# Reshaping a nanobody against a Bacillus anthracis putative hydrolase

The target was BAMEG_1894, a putative metal-dependent hydrolase from Bacillus anthracis. The nanobody's site was a mostly helical surface where acidic side chains lay beside polar and hydrophobic ones.

Target sequence: MNDLRYPIGQFTYKRPITEEMIDTWIQEIEDLPNELTKAIKDLDQKQLDTPYRVGGWTVRQVVHHVVDSHMNSYIRFKLALTEKNPTIKPYKEEKWAELPDSKLPVDVSLVMLESLHKRWVNLLYSLELEDLEKTFNHPDTGETKLAAAIGLYAWHGRHHTAHITSLRKRLNW

Starting nanobody: QWQLVESGGGLVQAGGSLRLSCTASGFTFRHFDMGWYRQTAGNEREWVALITTDGITNYADSVKGRFTISRDNAKNTVYLQMNSLKPEDTAVYYCTARRAALRKSGGRLYWGQGTPVTVSS

The two are predicted to dock like this:
Amino acid sequence: MNDLRYPIGQFTYKRPITEEMIDTWIQEIEDLPNELTKAIKDLDQKQLDTPYRVGGWTVRQVVHHVVDSHMNSYIRFKLALTEKNPTIKPYKEEKWAELPDSKLPVDVSLVMLESLHKRWVNLLYSLELEDLEKTFNHPDTGETKLAAAIGLYAWHGRHHTAHITSLRKRLNW
Amino acid sequence: QWQLVESGGGLVQAGGSLRLSCTASGFTFRHFDMGWYRQTAGNEREWVALITTDGITNYADSVKGRFTISRDNAKNTVYLQMNSLKPEDTAVYYCTARRAALRKSGGRLYWGQGTPVTVSS
């Protein structure tokens, strides 16, 4: 049950967060667009519209969701860097995944993700140690440090890529 | 994972030349300042040369005018051209990397395994 939903486990890390962990996580964020593109390579329309698990999103929805999530995260990073602990607006990802733009060809979101991550990664590599201590406030979960957010989103991209690669392995695609 | 791999070391006569190379993998090379350190037997590592992401170079006084550091971002490689070598240049040479944004704050240096250079009389 849990292995299909969390193929690489939940996000965890040992404290304190080190410079090496940050550099590794930024690299994972940088690699994500290419890794996601490779994960969906040569899938046909029926394969793209296959849920990665019973009751889960289709591969197509997962690809579009990664862009939705990382756009929100990129904005939250910029807010935290330009304001003191700003309150961000959470979004309802399940409802976003049902909107008509989540039915578009995946290439639309893959191109968007590549450009988004180029800007995001450039910003992340520019951060000084004091910037990593800056925060944003999530109304439901509270204060989040940018250091931890980098790790969370490095995991998030790998997590959803693994939904797709795990499905391919199970179905011998 | 991060890896810095040096090559080009060896045995050379005094007055000769060597070119060291260091290839980086597992990271985005263009965001890192690159450098070289060396260590003689029984001593601490000493700085030799630095090249920033934007191509600015600096050298230790002991090598200035004889050594040239350069980088090729397309190949993820930094070079150290060593001319007019002296027996005092005998050392293990280490490639180093540091994220450019942390230049002022003294961020972590990443180290290669080193390549030995012996300059004989």
């Amino acid at each position: 049950m849990n292995d299909l939903r969390y193929p690489i486990g939940q996000f965890t890390y040992k404290r304190p967060i080190t410079e090496e962990m940050i550099d590794t996580w930024i690299q994972e964020i940088e690699d994500l667009p290419n890794e996601l593109t490779k994960a969906i390579k040569d899938l046909d329309q029926k394969q793209l519209d296959t849920p990665y698990r019973v009751g889960g999103w289709t591969v197509r929805q997962v690809v579009h969701h990664v862009v939705d999530s990382h756009m929100n995260s990129y904005i939250r990073f910029k807010l935290a860097l330009t304001e003191k602990n700003p309150t961000i607006k959470p979004y309802k990802e399940e409802k976003w995944a049902e909107l008509p733009d989540s039915k578009l060809p995946v290439d639309v979101s893959l191109v968007m993700l590549e450009s988004l991550h180029k800007r995001w990664v450039n910003l992340l590599y520019s951060l000084e140690l004091e910037d990593l201590e800056k925060t944003f406030n999530h109304p439901d979960t509270g204060e989040t440090k940018l250091a931890a957010a980098i790790g969370l989103y490095a995991w998030h991209g790998r997590h959803h890529t693994a939904h797709i690669t795990s499905l391919r392995k199970r179905l011998n695609w | 994972q991060w890896q810095l791999v040096e090559s080009g070391g060896g045995l050379v006569q005094a007055g000769g030349s060597l070119r060291l190379s260091c290839t980086a993998s597992g990271f985005t090379f263009r965001h890192f300042d690159m450098g070289w350190y060396r260590q003689t037997a029984g001593n601490e590592r000493e700085w030799v040369a630095l090249i920033t992401t934007d191509g600015i170079t600096n050298y230790a006084d002991s090598v200035k005018g004889r050594f040239t550091i350069s980088r090729d971002n397309a190949k993820n490689t930094v070079y150290l051209q060593m001319n007019s070598l002296k027996p005092e240049d005998t050392a293990v040479y280490y490639c180093t990397a540091r994220r450019a944004a942390l230049r002022k704050s003294g961020g972590r240096l990443y180290w290669g395994q080193g390549t030995p250079v012996t300059v004989s009389s």

All structures and outcomes here were computed rather than measured, with binding predicted from how a model scored the interface.

At the start, the binder's CDR1 loop lay against target E30 and Y125, while CDR3 reached target E19, E20, D23 and the stretch from Y125 to L129. Each variant carried one replacement in the binder and was compared with the parent, the best design up to that point.

## 1. T28Y

Binder T28, in CDR1, hydrogen-bonded to target E30 and rested against E30 and Y125. With tyrosine there, the variant was a poorer predicted binder, and threonine stayed. The model could not place the variant reliably, so its contacts were unknown. A bulky ring may not have fitted the space that held threonine.

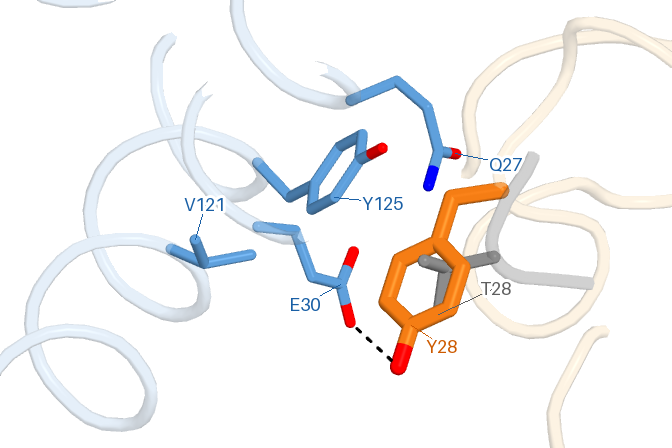
T28Y near target Q27, E30, V121 and Y125, with the old side chain gray, the new one orange and target residues blue. Only one of the repeated predictions is pictured each time, with dashes for its possible hydrogen bonds; the text follows the consensus of the predictions, so the two can differ.

## 2. H31Y

Tyrosine replaced CDR1 residue H31, which leaned on target Y125. The variant came out ahead in the prediction and became the parent. Binder Y31 still met Y125, and it also packed against target N122 and hydrogen-bonded to it. The larger aromatic ring probably covered this face of the helix more fully.

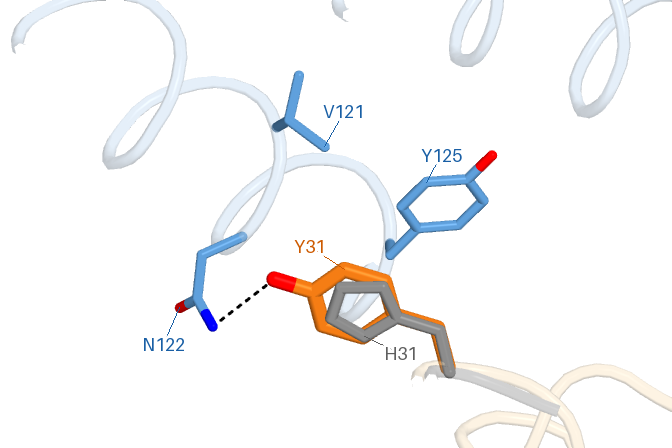
H31Y beside target V121, N122 and Y125.

## 3. L109H

Binder L109, in CDR3, had no lasting contact with the target and was changed to histidine. The predicted effect was negative, so leucine was retained. H109 also stayed clear of the target, while binder F32 gained packing against target D23 and binder Y110 gained hydrogen bonds to the backbone of target E19 and E20. These gains did not explain the decline.

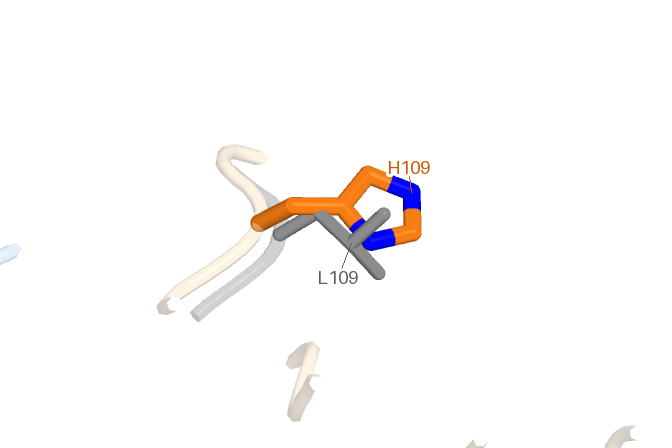
L109H, with no target residue near enough to be drawn.

## 4. L102M

Methionine took the place of CDR3 residue L102, which lay against target E128 and L129. The variant was about level in the prediction and was not adopted. M102 touched target E19 and L129, and binder Y110 added packing against target D23. Meanwhile, binder W2 and Y31 lost packing with target E20 and N122 respectively, and binder R30 lost its salt bridge to target E30. The gains and losses may have cancelled.

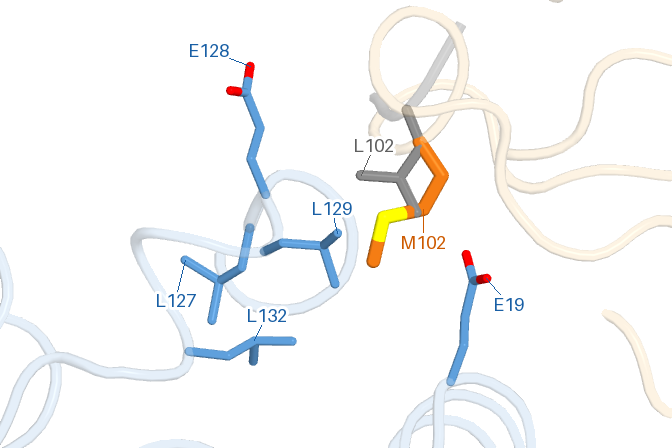
L102M among target E19, L127, E128, L129 and L132.

## 5. R30I

In the parent, CDR1 residue R30 formed a salt bridge with target E30. Replacing it with isoleucine left predicted binding essentially unchanged, and the parent stood. I30 found no regular partner. Binder W2 lost its hold on target E20 and the binder T28 backbone its hydrogen bond to target Q27, while binder Y110 gained packing against target D23. The salt bridge apparently contributed little, as is common for exposed charge pairs.

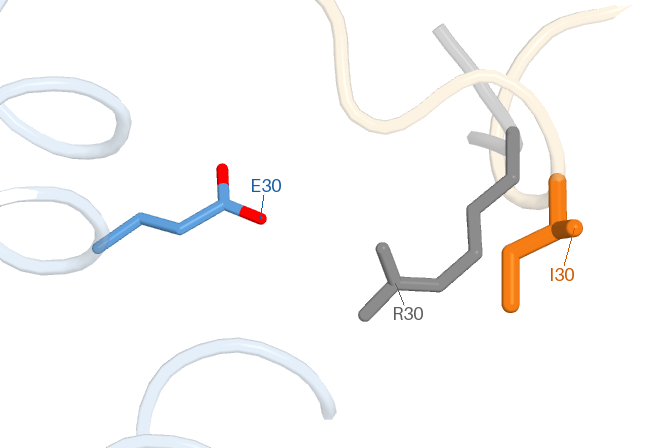
R30I opposite target E30.

## 6. R108A

Alanine replaced CDR3 residue R108, which packed against target E19 and E20, formed a salt bridge with E20 and hydrogen-bonded to E19 through its backbone. By the model, the variant was less likely to bind, and it was dropped. A108 kept only the backbone bond, and binder W2 lost contact with target E20. New packing of binder Q1 and Y110 against target T24 and D23, respectively, seemingly offered too little in return.

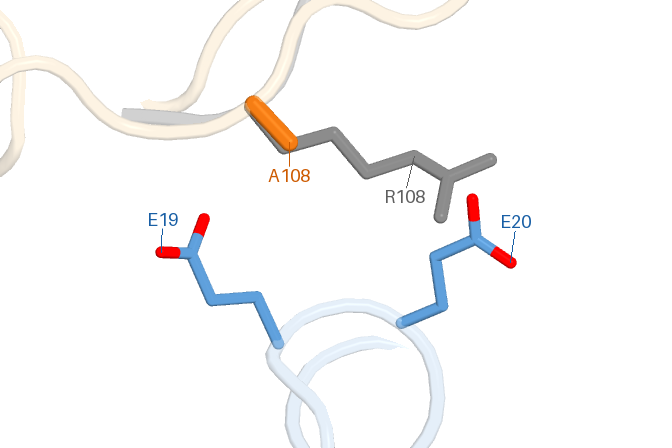
R108A next to target E19 and E20.

## 7. Y110H

Binder Y110, at the end of CDR3, hydrogen-bonded to target D23. The histidine variant was far inferior by the score, so tyrosine remained. No trustworthy bound arrangement emerged. Histidine can also donate a hydrogen bond, but its shorter side chain may have been unable to reach the aspartate.

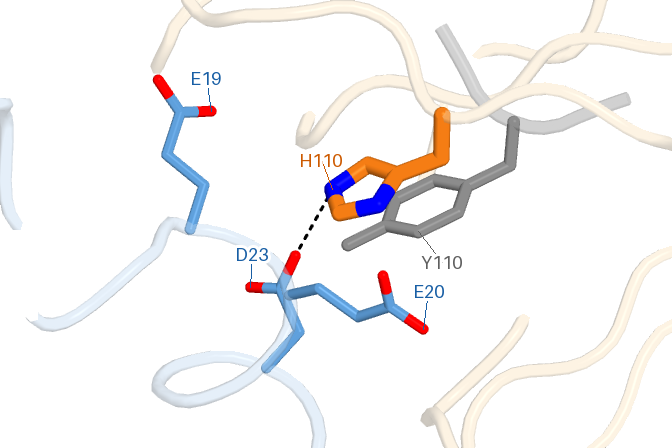
Y110H with target E19, E20 and D23.

## 8. R30K

Binder R30, the CDR1 partner of target E30, was changed to lysine, preserving the positive charge. The predicted effect was neutral, and arginine stayed. K30 made no persistent target contact. Binder Q1 gained a hydrogen bond to target E20, binder F32 shifted its packing from target Y125 to D23, and binder Y31 lost packing against target N122. As with isoleucine, the salt bridge appeared dispensable.

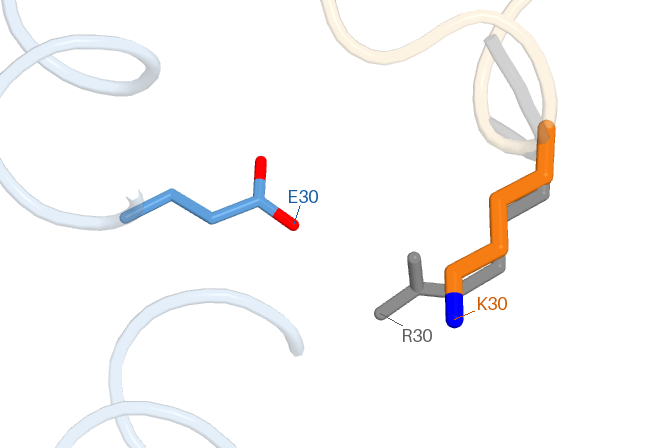
R30K and target E30.

## 9. Y31T

Threonine replaced CDR1 residue Y31, which covered target N122 and Y125 and hydrogen-bonded to N122. The variant came out far behind in the prediction and was discarded. Its placement was too uncertain for contacts to be read. Threonine retained a hydroxyl, which suggested that this group was of little use without tyrosine's ring and reach.

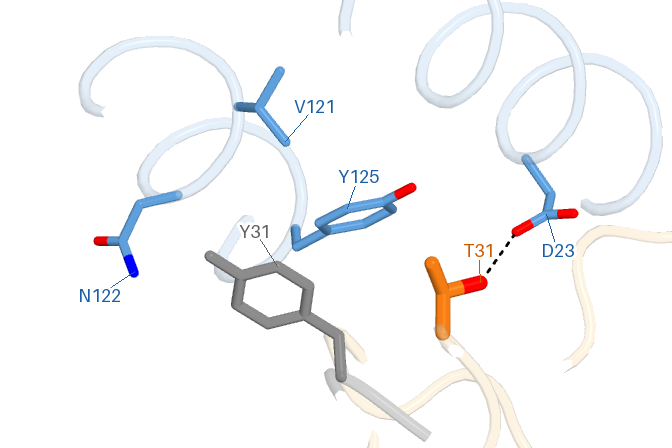
Y31T near target D23, V121, N122 and Y125.

## 10. R108P

Proline was placed at binder R108, the CDR3 residue that engaged target E19 and E20 through packing, a backbone hydrogen bond and a salt bridge. The variant was superior by the score and became the parent.

P108 had no stable contact with the target, and binder W2 again lost target E20. However, binder R98 formed a salt bridge with target E19, and binder L109 settled against the same glutamate. Proline restricts the backbone, so it may have favored a loop shape that brought these residues into play, which alanine had not done.

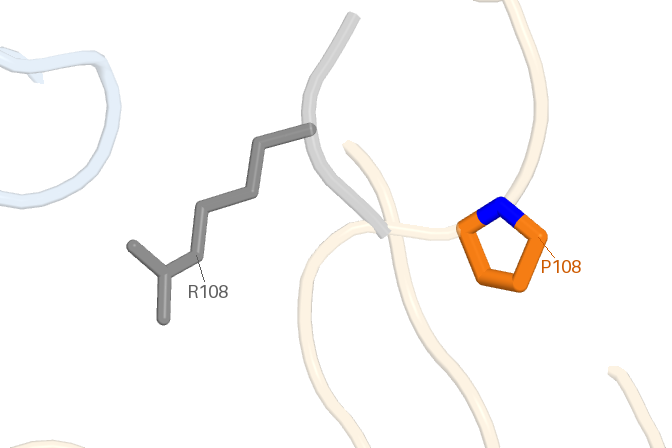
R108P, with the old binder laid onto the new pose and no target residue close enough to be drawn.

## 11. F27N

Asparagine replaced CDR1 residue F27, which met target Q27 only through a backbone hydrogen bond. The variant was a slightly better predicted binder and was carried forward as the parent. N27 kept that bond and added another to target D31, while binder T28 lost its hydrogen bond to target E30. An amide probably suited the nearby aspartate better than a phenyl ring, and the trade in bonds may have kept the gain small.

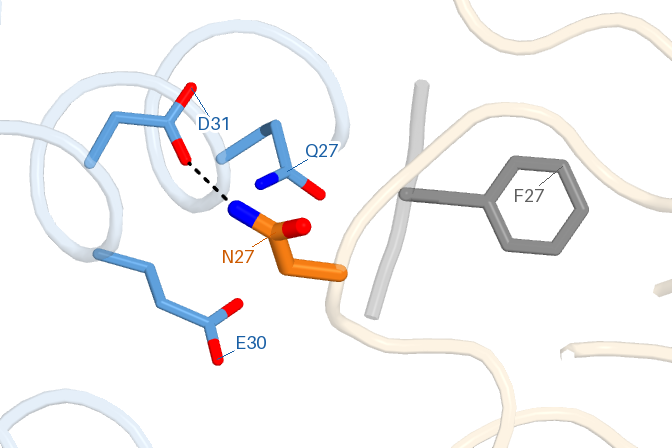
F27N by target Q27, E30 and D31, with the old binder laid onto the new pose.

## 12. K104Y

Binder K104, a CDR3 residue without a consistent target contact, was changed to tyrosine. The variant was inferior by the score, and lysine was kept. Y104 found no steady partner either, although binder R30 regained its salt bridge to target E30 and binder Y31 reached target V121. The contacts did not account for the result. Removing a positive charge near an acidic surface was one possible cause.

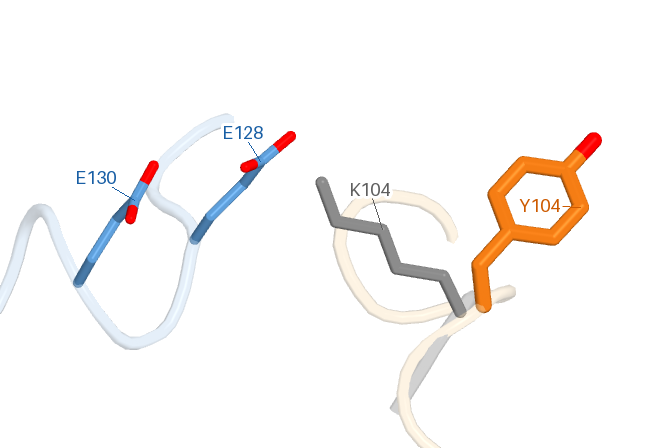
K104Y near target E128 and E130.

## 13. Y110V

In this parent, CDR3 residue Y110 rested against target E20 and D23 and hydrogen-bonded to D23. With valine there, the nanobody was much less likely to bind, by the model, and the replacement was rejected. The model gave no dependable complex. Together with the histidine variant, this suggested that the position needed a long aromatic side chain with a hydrogen-bond donor at its tip.

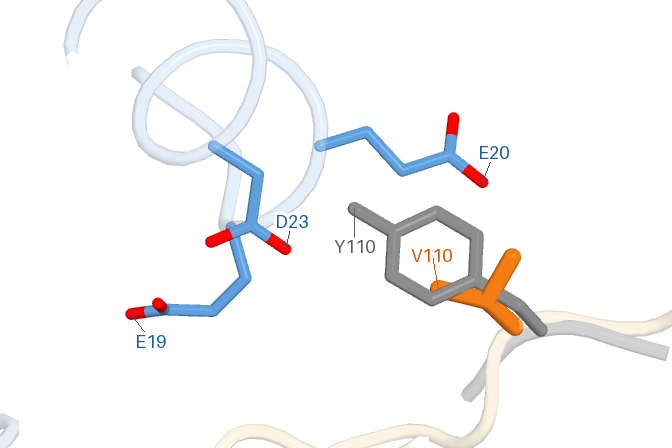
Y110V alongside target E19, E20 and D23.

## 14. Y31M

Methionine replaced CDR1 residue Y31, which by now packed against target N122 and Y125 without the earlier hydrogen bond. The predicted effect was strongly negative, and the parent was kept. M31 touched only Y125. Binder T28 lost its hydrogen bond to target Q27, and binder F32 and R99 lost packing against target D23 and Y125, respectively. Gains between binder N27 and target Q27, and binder R30 and target E30, did not compensate. A flexible hydrophobic chain was apparently no substitute for a broad, rigid ring.

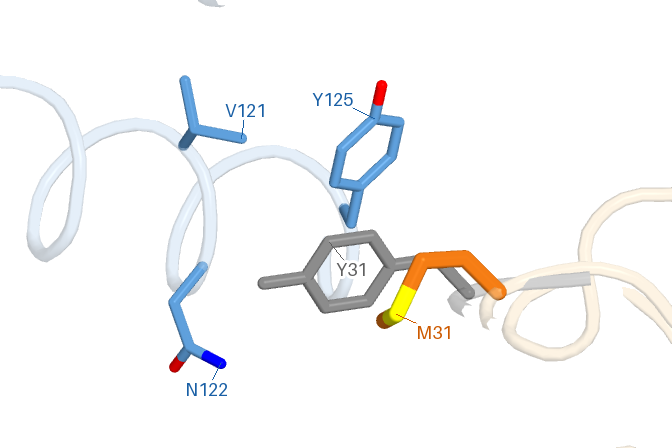
Y31M beside target V121, N122 and Y125.

## The final design

The best design was variant 11, which combined H31Y, R108P and F27N. It was a far better predicted binder than the starting nanobody, although confidence in its modelled interface was moderate.

Final sequence: QWQLVESGGGLVQAGGSLRLSCTASGNTFRYFDMGWYRQTAGNEREWVALITTDGITNYADSVKGRFTISRDNAKNTVYLQMNSLKPEDTAVYYCTARRAALRKSGGPLYWGQGTPVTVSS

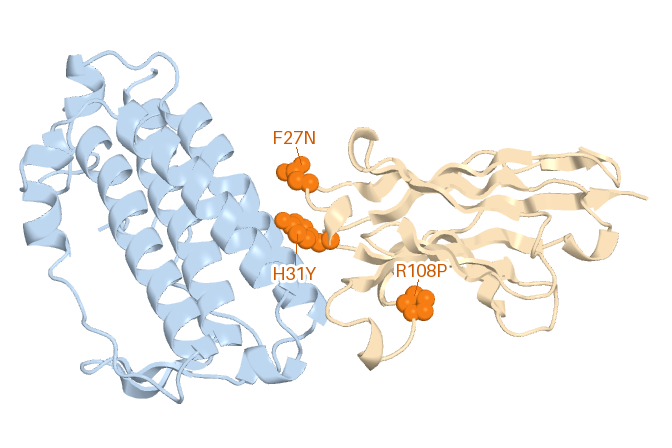
The final complex, with the target pale blue, the binder pale orange and the side chains changed by F27N, H31Y and R108P as orange spheres.

## What this target wants from a binder

The predictions most clearly favored tyrosine at binder positions 31 and 110, the first lying across target N122 and Y125 and the second hydrogen-bonding to target D23. In CDR1 they also preferred small, polar threonine to tyrosine at 28 and, slightly, asparagine at 27 facing target D31. In CDR3 they favored proline at 108, with binder R98 and L109 engaging target E19.

Binder F32 and R99 each spanned target D23 and Y125, the arginine forming a salt bridge and hydrogen bonds to the target backbone, while binder A101 sat against target S126. These residues and R98 were never replaced, so their importance was inferred from contacts alone.

Binder position 30 tolerated isoleucine or lysine, and 102 tolerated methionine. The predictions argued against giving up either key tyrosine, adding a bulky ring at 28, or using alanine at 108, histidine at 109 or tyrosine at 104. Overall, they favored aromatic packing around target Y125, with hydrogen-bond donors and positive charges positioned to meet the acidic helix.